Substitutions in a nanobody modelled against a DUF695 protein

The starting design is a 125-residue nanobody modelled on a DUF695 domain-containing protein from Niastella yeongjuensis. Its CDR2 lies against the target's strands, with CDR1 and CDR3 reaching the loops nearby. All structures and binding outcomes here come from computation, not experiment.

Target sequence: MAYLILTSNHSKTNNTKHYVGGQLLTDIRILAICKYEDAPGYYLFYCGADWNEFTDTYHDSIEDAIDQAEFEFANTHSDWIFTRK

Starting nanobody: QVQLVESGGGLVQAGGSLRLACIASGRSFFRYVFAWFRQAPGKEREFVAAISPSGRMTYYGESVKGRFTISRDNAKNTVYLQMNRLKPEDTAVYFCAAQLPPLGDPEDPNDIDFWGQGTQVTVSS

The predicted pose of the binder on its target:
């Protein structure tokens, strides 16, 4: 499991747009990468400041999930915090 | 490419229930947001429900919220729509849809990447 807290140094690239409830999602503050036993790959979760999940994407590897986050938010690649759980 | 095949439609009396299934064939089932849309004669396709790739986030059109439940079984490459307390207004062709996030709005039919052929649901009074 890994997570990243977005700061002002992590500029949106505008390469992607997330819609939830028909509305453009603008309040993504935390990214999380998790693996579950029911799927072979990794989920990238897009969360608010309270860790409330808005939506997710699926990736074949943790590296692909990290690359996707960099594609969406600049300067994120080296700022991930890896956890034992 | 993914192909979507719906099943489970039919005739049901008002107040009844139906469960629709959508079997997805092809690679990358895990990557898609799946959605259900419906279209009554003479009307545009209407968003019904959507589910995130992980299955953890679900979204519903206002007219079905509380009555319909979308789910996915990633092991079977299948998406479900459980429809309870059906009303005559729910009569429509129901379409399974797939959209690759995060490139568009899964509630906008113009942003859907793949459509099924549809299954008819008819609710009699």
């Amino acid at each position: 499991m890994a997570y990243l807290i977005l700061t002002s140094n992590h500029s949106k690239t505008n390469n992607t747009k997330h819609y939830v409830g028909g509305q453009l999602l603008t309040d993504i503050r935390i990214l999380a990468i998790c693996k579950y036993e029911d799927a072979p790959g990794y989920y990238l979760f897009y969360c608010g400041a309270d860790w409330n999940e808005f939506t997710d994407t699926y990736h074949d590897s943790i590296e692909d999930a990290i690359d996707q986050a960099e594609f969406e938010f600049a300067n994120t690649h080296s700022d991930w915090i890896f956890t034992r759980k | 490419q993914v192909q979507l095949v719906e099943s489970g439609g039919g005739l049901v009396q008002a107040g009844g229930s139906l469960r629709l299934a959508c079997i997805a064939s092809g690679r990358s089932f895990f990557r898609y947001v799946f959605a259900w849309f419906r279209q009554a004669p003479g009307k545009e396709r209407e968003f019904v429900a959507a589910i995130s790739p992980s299955g953890r986030m679900t979204y519903y059109g206002e007219s079905v919220k509380g009555r319909f439940t979308i789910s996915r079984d990633n092991a079977k490459n299948t998406v479900y729509l459980q429809m309870n307390r059906l009303k005559p207004e729910d009569t429509a062709v129901y379409f399974c849809a797939a959209q690759l996030p995060p490139l568009g709005d899964p509630e906008d039919p113009n942003d859907i990447d793949f459509w099924g052929q549809g299954t008819q649901v008819t609710v009699s009074s």

Numbering is sequential along each chain, not by an antibody scheme. In CDR2, Ser52, Pro53 and Ser54 gather around target Asp56, while Arg56 forms a salt bridge with target Glu53. Phe30 in CDR1 rests on target Tyr58, and CDR3 follows the target loop from Thr16 to Gly21. Each round makes substitutions in the parent, the best nanobody so far.

Round 1. Arg31→Phe and Tyr59→Arg replace an arginine that grazes target Tyr58 and a tyrosine that rests on target Val20 and hydrogen-bonds to the target's Phe54 backbone. The variant's predicted association is strongly disfavored relative to the parent. No reliable pose emerges, so the cause cannot be traced.

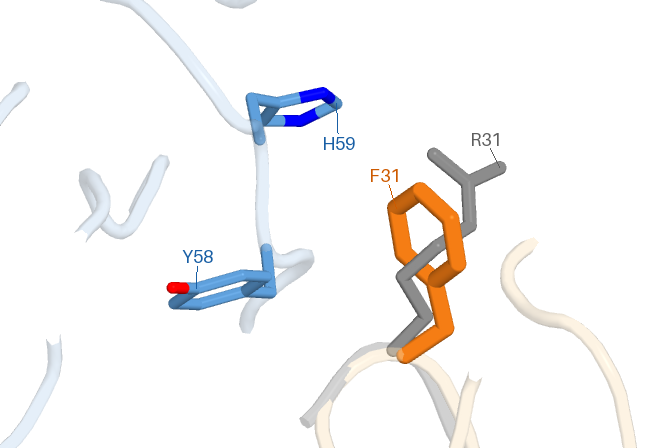
Arg31→Phe, laid onto the parent's pose near target Tyr58 and His59, with the old side chain gray, the new one orange and target residues blue. These views use one predicted model apiece and draw its polar contacts as dashes; the text follows the consensus of the predictions, so the two can differ.

Round 2. Ser52→Arg and Asp105→Lys alter a hydrogen-bond partner of target Asp56 and a residue lying against target Tyr19. From what the model says, the pair likely has little effect on binding. Arg52 hydrogen-bonds to target Thr55 and the Asp56 backbone, and Lys105 touches target Tyr19 and Gly22. Both sites seem to accommodate long, positive side chains, but the parent stays.

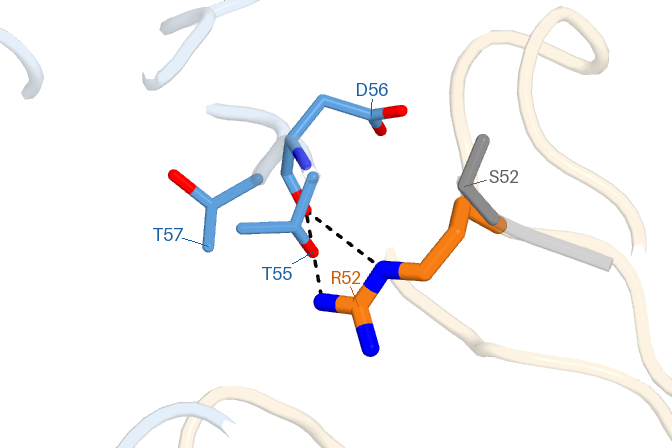
Ser52→Arg beside target Thr55, Asp56 and Thr57.

Round 3. Pro53→Thr changes the proline against target Asp56, and Tyr59→Ile removes the ring on target Val20. Following these substitutions, the complex is predicted to be much less stable. Its pose is too uncertain to show whether either is responsible alone.

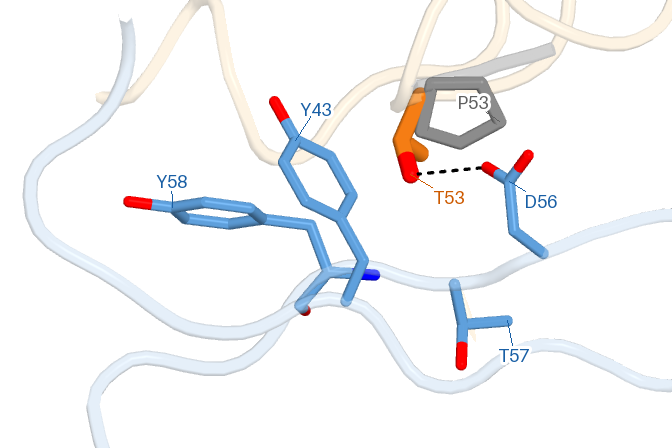
Pro53→Thr near target Tyr43, Asp56 and Tyr58.

Round 4. Ser54→Ala and Asp105→Val alter a serine that touches target Tyr43 and Phe45 and hydrogen-bonds to target Asp56, and the aspartate on target Tyr19. The modelled association is disfavored relative to the parent. The packing and the binder's backbone bond to target Asp56 survive, but the hydroxyl's bond is gone. That loss may matter when so small a replacement offers nothing in return, though Val105 could also contribute.

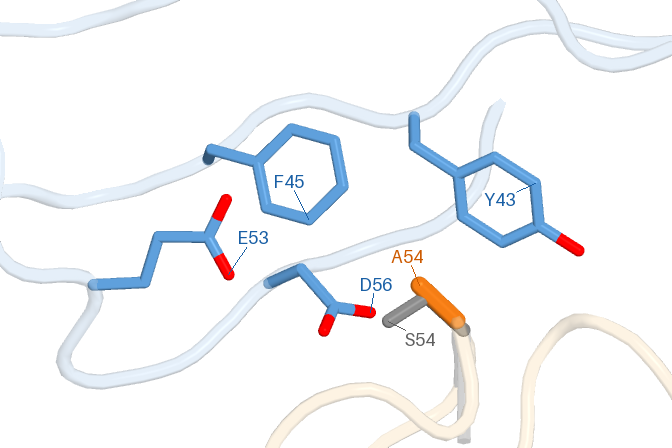
Ser54→Ala among target Tyr43, Phe45 and Asp56.

Round 5. Pro53→Tyr and Asp105→Trp put aromatic rings at the contacts with target Asp56 and Tyr19, respectively. According to the model, they likely diminish binding greatly. No dependable pose is found; crowding is a plausible but unconfirmed cause.

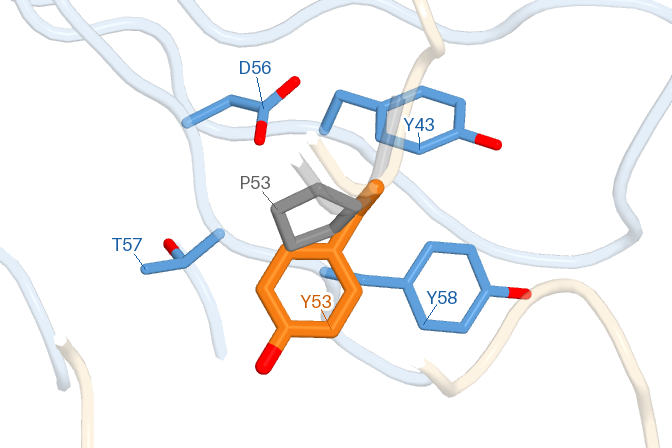
Pro53→Tyr near target Tyr43, Asp56 and Tyr58.

Round 6. Pro53→Ala trims the residue against target Asp56, while Gly104→Tyr enlarges one that only brushes target Lys17 and Tyr19. The resulting complex is computed to be far less stable. The placement is again uncertain, although losing both a rigid proline and a flexible glycine could reshape the loops.

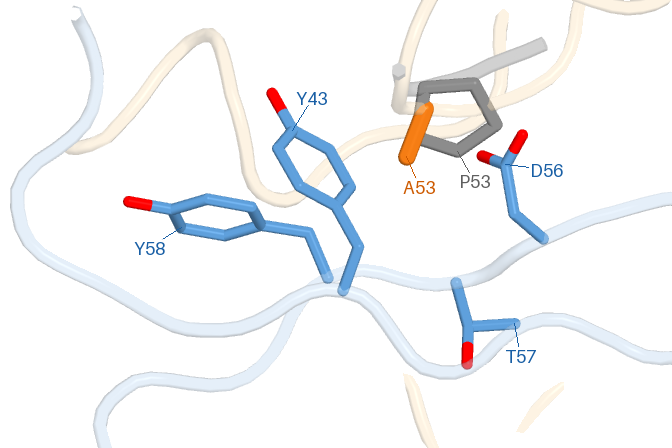
Pro53→Ala near target Tyr43, Asp56 and Tyr58.

Round 7. Tyr59→Phe removes the hydroxyl that reaches the target's Phe54 backbone, and Asp105→Glu lengthens the acid on target Tyr19. Association is predicted to be less favorable than the parent's. Phe59 still rests on target Val20, and Glu105 on target Tyr19. The missing hydrogen bond is the visible difference, but its cost is not isolated.

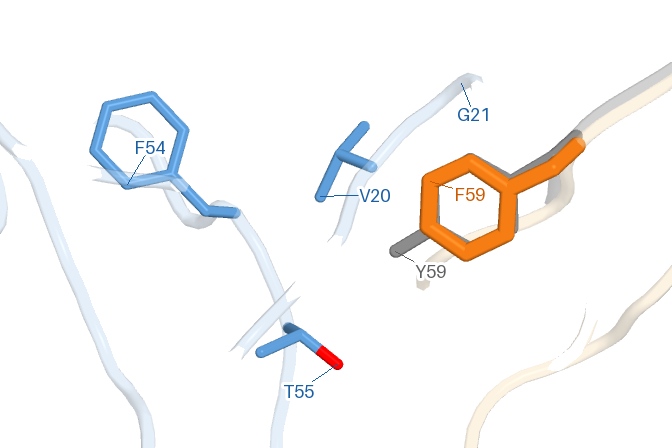
Tyr59→Phe beside target Val20 and Phe54.

Round 8. Tyr59→Lys and Glu107→Leu replace residues that hydrogen-bond to the target backbone at Phe54 and Gly21, respectively. The model suggests that they diminish binding. Lys59 touches target Val20 and Leu107 touches target Gly21, but both bonds disappear with nothing new to compensate, which may explain the decline.

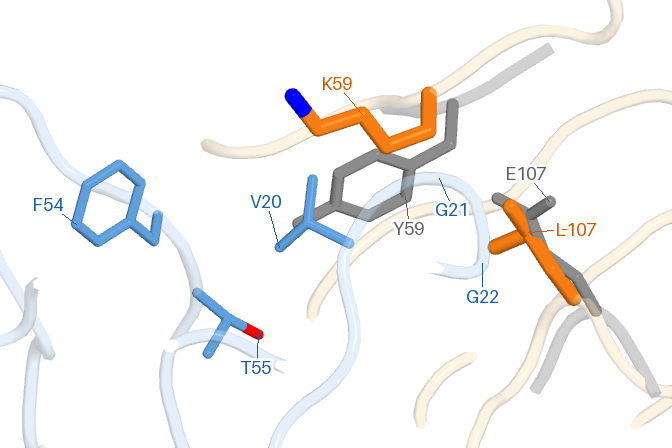
Tyr59→Lys and Glu107→Leu near target Val20, Gly21 and Phe54.

Round 9. Pro102→Asn and Asp105→Ala change a proline that touches target Thr16 and His18 and pairs its backbone with target Lys17, and the aspartate on target Tyr19. Afterwards, the modelled complex is less stable. Ala105 keeps its contact, but Asn102 only skims the target and loses the backbone pairing, suggesting a looser CDR3.

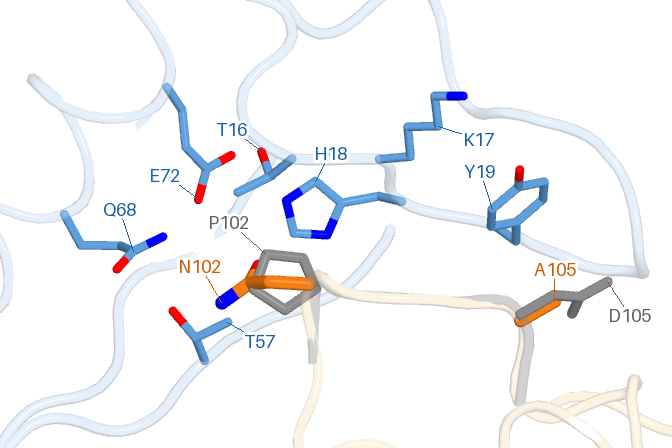
Pro102→Asn and Asp105→Ala near target Thr16, Lys17, His18 and Tyr19.

Round 10. Pro53→Asn and Glu107→Thr alter the contacts with target Asp56 and Gly21. For this variant, predicted association is disfavored relative to the parent. Asn53 gains a backbone hydrogen bond to target Asp56, while Thr107 shifts to target Gly22 and loses the glutamate's bond. The exchange appears not to pay.

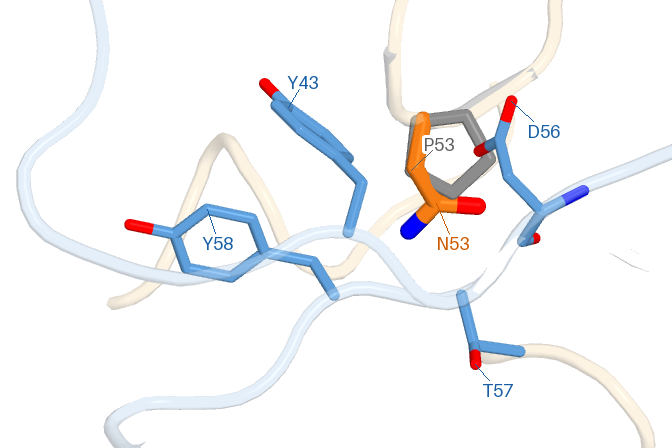
Pro53→Asn near target Tyr43, Asp56 and Tyr58.

Round 11. Phe30→Leu replaces the ring against target Ala39, Pro40 and Tyr58, and Pro102→Ser changes the residue paired with target Lys17. By the model's account, binding is likely unchanged, and the parent stays. Leu30 keeps only target Tyr58, whereas Ser102 preserves the proline's contacts. The backbone pairing evidently does not require proline.

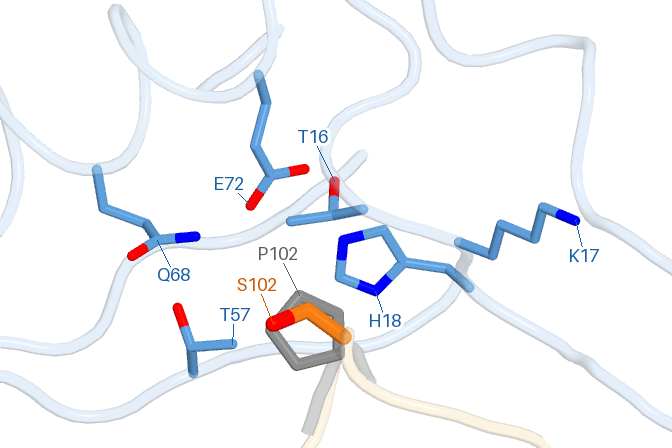
Pro102→Ser beside target Thr16, Lys17 and His18.

Round 12. Pro53→Thr and Gly104→Tyr revisit the proline on target Asp56 and the glycine skirting target Lys17 and Tyr19. The complex is predicted to be much less stable. Thr53 hydrogen-bonds to target Asp56 through backbone and side chain, while Tyr104 remains peripheral. These contacts do not explain the drop, but Tyr104, shared with round 6, may strain CDR3.

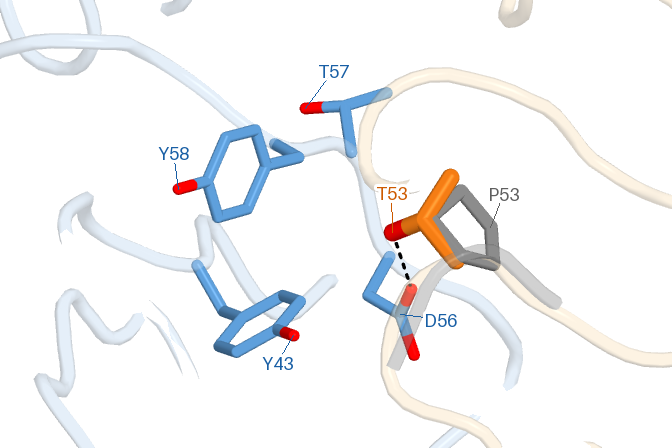
Pro53→Thr beside target Asp56, Thr57 and Tyr58.

Round 13. Ser52→Lys and Tyr59→Ser replace hydrogen-bond partners of target Asp56 and the target's Phe54 backbone. The variant's computed association is favored, and it becomes the parent. Lys52 hydrogen-bonds to target Thr55 and the Tyr19 backbone, and binder Met57 spreads onto target Phe45, Thr55 and Asp56. Ser59 hardly touches the target, so the tyrosine's bond is dispensable here, perhaps because the long lysine ties a target strand and loop together.

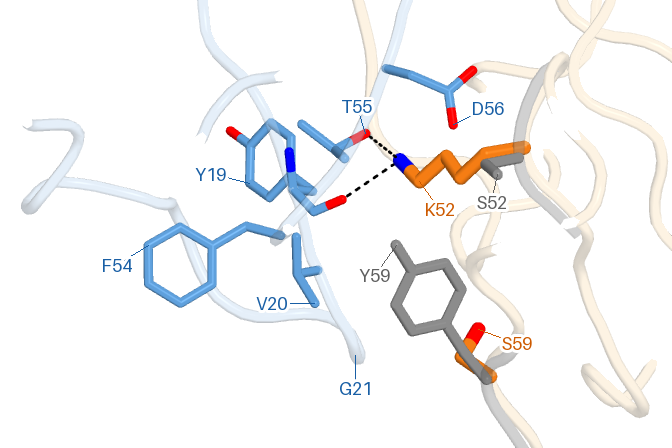
Ser52→Lys and Tyr59→Ser near target Tyr19, Phe54, Thr55 and Asp56.

Round 14. Pro53→Thr and Pro102→Gly replace prolines that, in this parent, rest on target Tyr43 and Asp56 and graze target Thr16, respectively. From what the model says, they likely enhance binding, and both are carried forward. Thr53 bonds to target Asp56 through its hydroxyl and backbone amide, donors that proline lacks, and Gly102 restores the pairing with target Lys17. Given rounds 3 and 12, any benefit from threonine appears to depend on the accompanying residues.

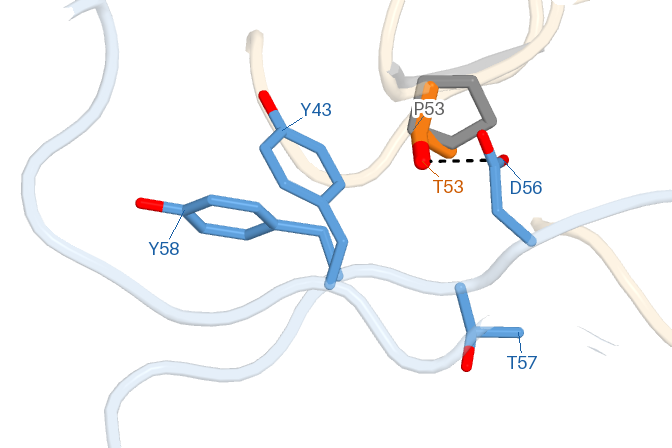
Pro53→Thr beside target Tyr43, Asp56 and Thr57.

Round 15. Phe30→Leu and Glu107→Asp shrink the ring on target Ala39, Pro40 and Tyr58 and the acid that now touches target Gly21 and bonds to the Gly22 backbone. The modelled complex becomes less stable. Leu30 loses target Pro40, and Asp107 keeps the bond but leaves target Gly21. Reduced reach may be the cause, although leucine was tolerated in round 11.

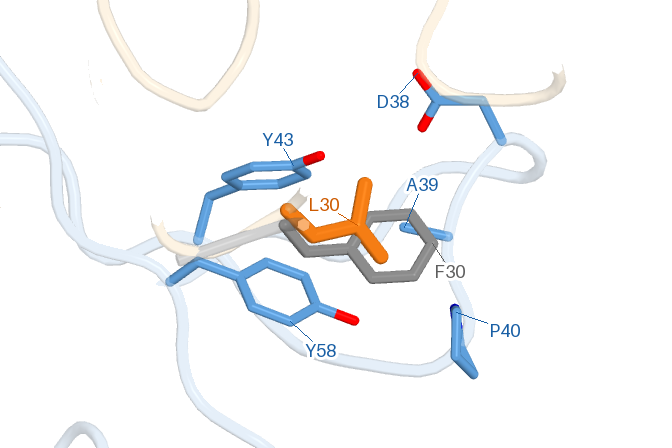
Phe30→Leu near target Ala39, Pro40 and Tyr58.

Round 16. Phe30→Tyr and Arg31→His alter the same ring and an arginine that now bonds to the target's Tyr58 backbone and forms a salt bridge with target Asp60. Predicted association is favored over the parent, which this variant replaces. Tyr30 retains the phenylalanine's contacts, while His31 lies against target Tyr58 and hydrogen-bonds to target Asp60. A second ring on the target tyrosine may outweigh the salt bridge, though the substitutions are not tested separately.

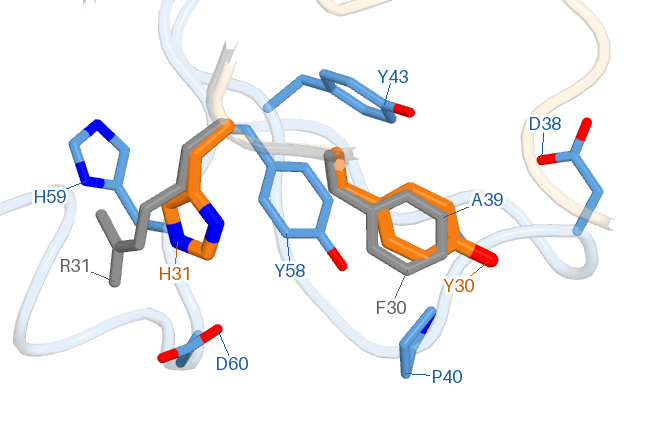
Phe30→Tyr and Arg31→His near target Pro40, Tyr58 and Asp60.

Round 17. Leu103→Ala and Glu107→Arg change a leucine that brushes target Lys17 and the glutamate bonded to the target's Gly22 backbone. The model indicates that they likely diminish binding. Ala103 stays marginal, and Arg107 touches target Gly21 without the bond, despite which binder Gly104 gains a backbone pairing with target Lys17. A positive charge may suit this backbone less well than a carboxylate.

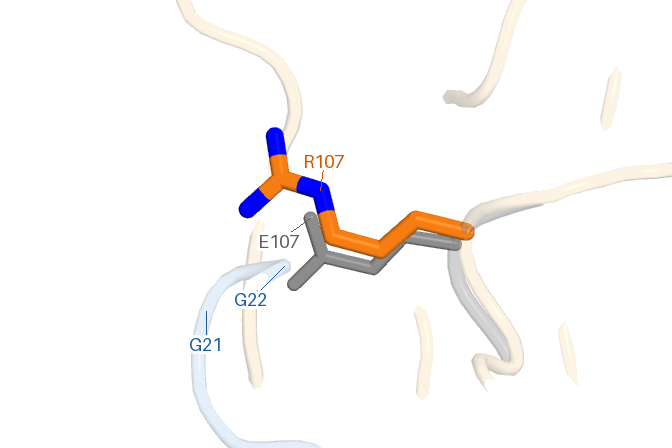
Glu107→Arg beside target Gly21 and Gly22.

Round 18. Tyr30→Gly removes the ring on target Ala39, Pro40 and Tyr58, and Ser54→Leu replaces a hydroxyl bonded to target Asp56. The complex is then predicted to be far less stable. Gly30 scarcely reaches the target, Leu54 lacks the side-chain bond, and binder Lys52, Thr53 and Arg56 each lose a contact. Emptying the CDR1 site while disturbing CDR2 probably explains the large decline.

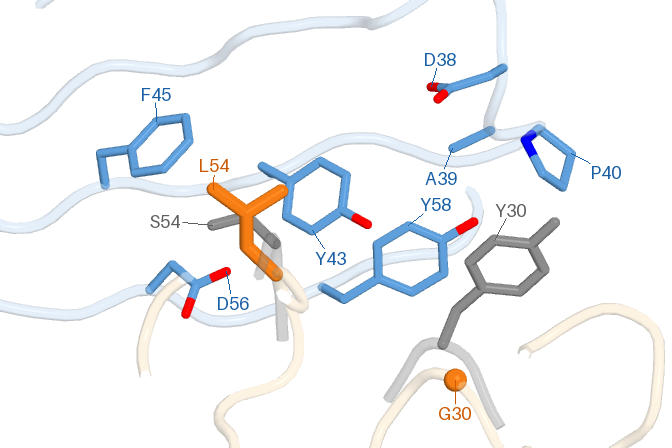
Ser54→Leu and Tyr30→Gly near target Pro40, Phe45, Asp56 and Tyr58.

Round 19. Ser54→Ile and Glu107→Met replace side chains hydrogen-bonded to target Asp56 and the target's Gly22 backbone. The computed association is on par with the parent, which is retained. Both bonds vanish, but Ile54 fits against target Tyr43, Phe45 and Asp56, and Met107 touches target Gly21. Nonpolar packing may compensate, so neither bond appears indispensable.

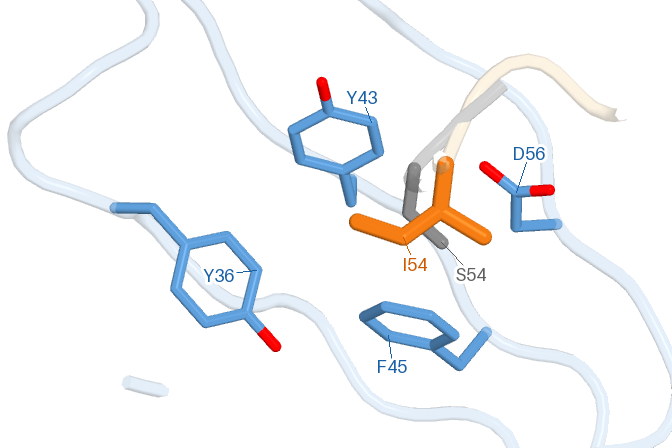
Ser54→Ile among target Tyr43, Phe45 and Asp56.

The best design comes from round 16 and carries Phe30→Tyr, Arg31→His, Ser52→Lys, Pro53→Thr, Tyr59→Ser and Pro102→Gly. It is predicted to bind far better than the start, with a confidently modelled interface.

Final nanobody: QVQLVESGGGLVQAGGSLRLACIASGRSFYHYVFAWFRQAPGKEREFVAAIKTSGRMTSYGESVKGRFTISRDNAKNTVYLQMNRLKPEDTAVYFCAAQLPGLGDPEDPNDIDFWGQGTQVTVSS

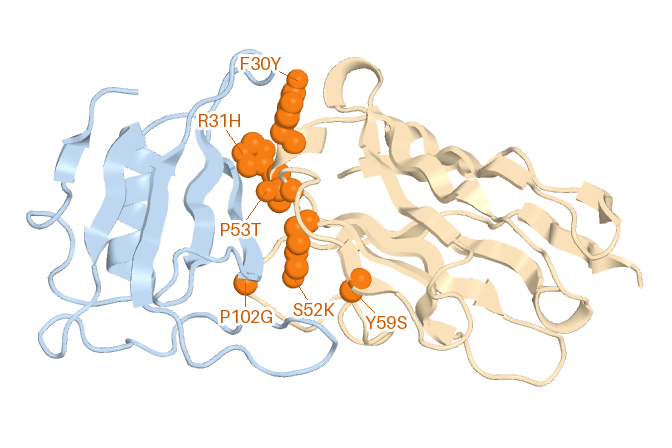
The final complex, with the target pale blue, the binder pale orange and side chains that differ from the start as orange spheres.

The predictions favor a CDR2 built around target Thr55 and Asp56: a long hydrogen-bond donor at binder position 52, paired with a small residue at 59, and small hydroxyl side chains at 53 and 54, although isoleucine can be tolerated at 54. Binder Met57 supplies broad packing and Arg56 pairs with target Glu53; neither is varied. In CDR1 they favor an aromatic ring at 30 against target Ala39, Pro40 and Tyr58, alongside a histidine that reaches target Asp60. In CDR3 they favor a small residue at 102 that keeps the backbone pairing with target Lys17, with Pro101 on target Thr57, Asp105 on target Tyr19 and glutamate at 107 spanning target Gly21 and Gly22.

The predictions discourage stripping the side chain from binder position 30, placing large rings at 53, 104 or 105, shortening Glu107, and giving up hydrogen bonds without compensating contacts. Because every round changes two residues, these preferences are inferences from combinations.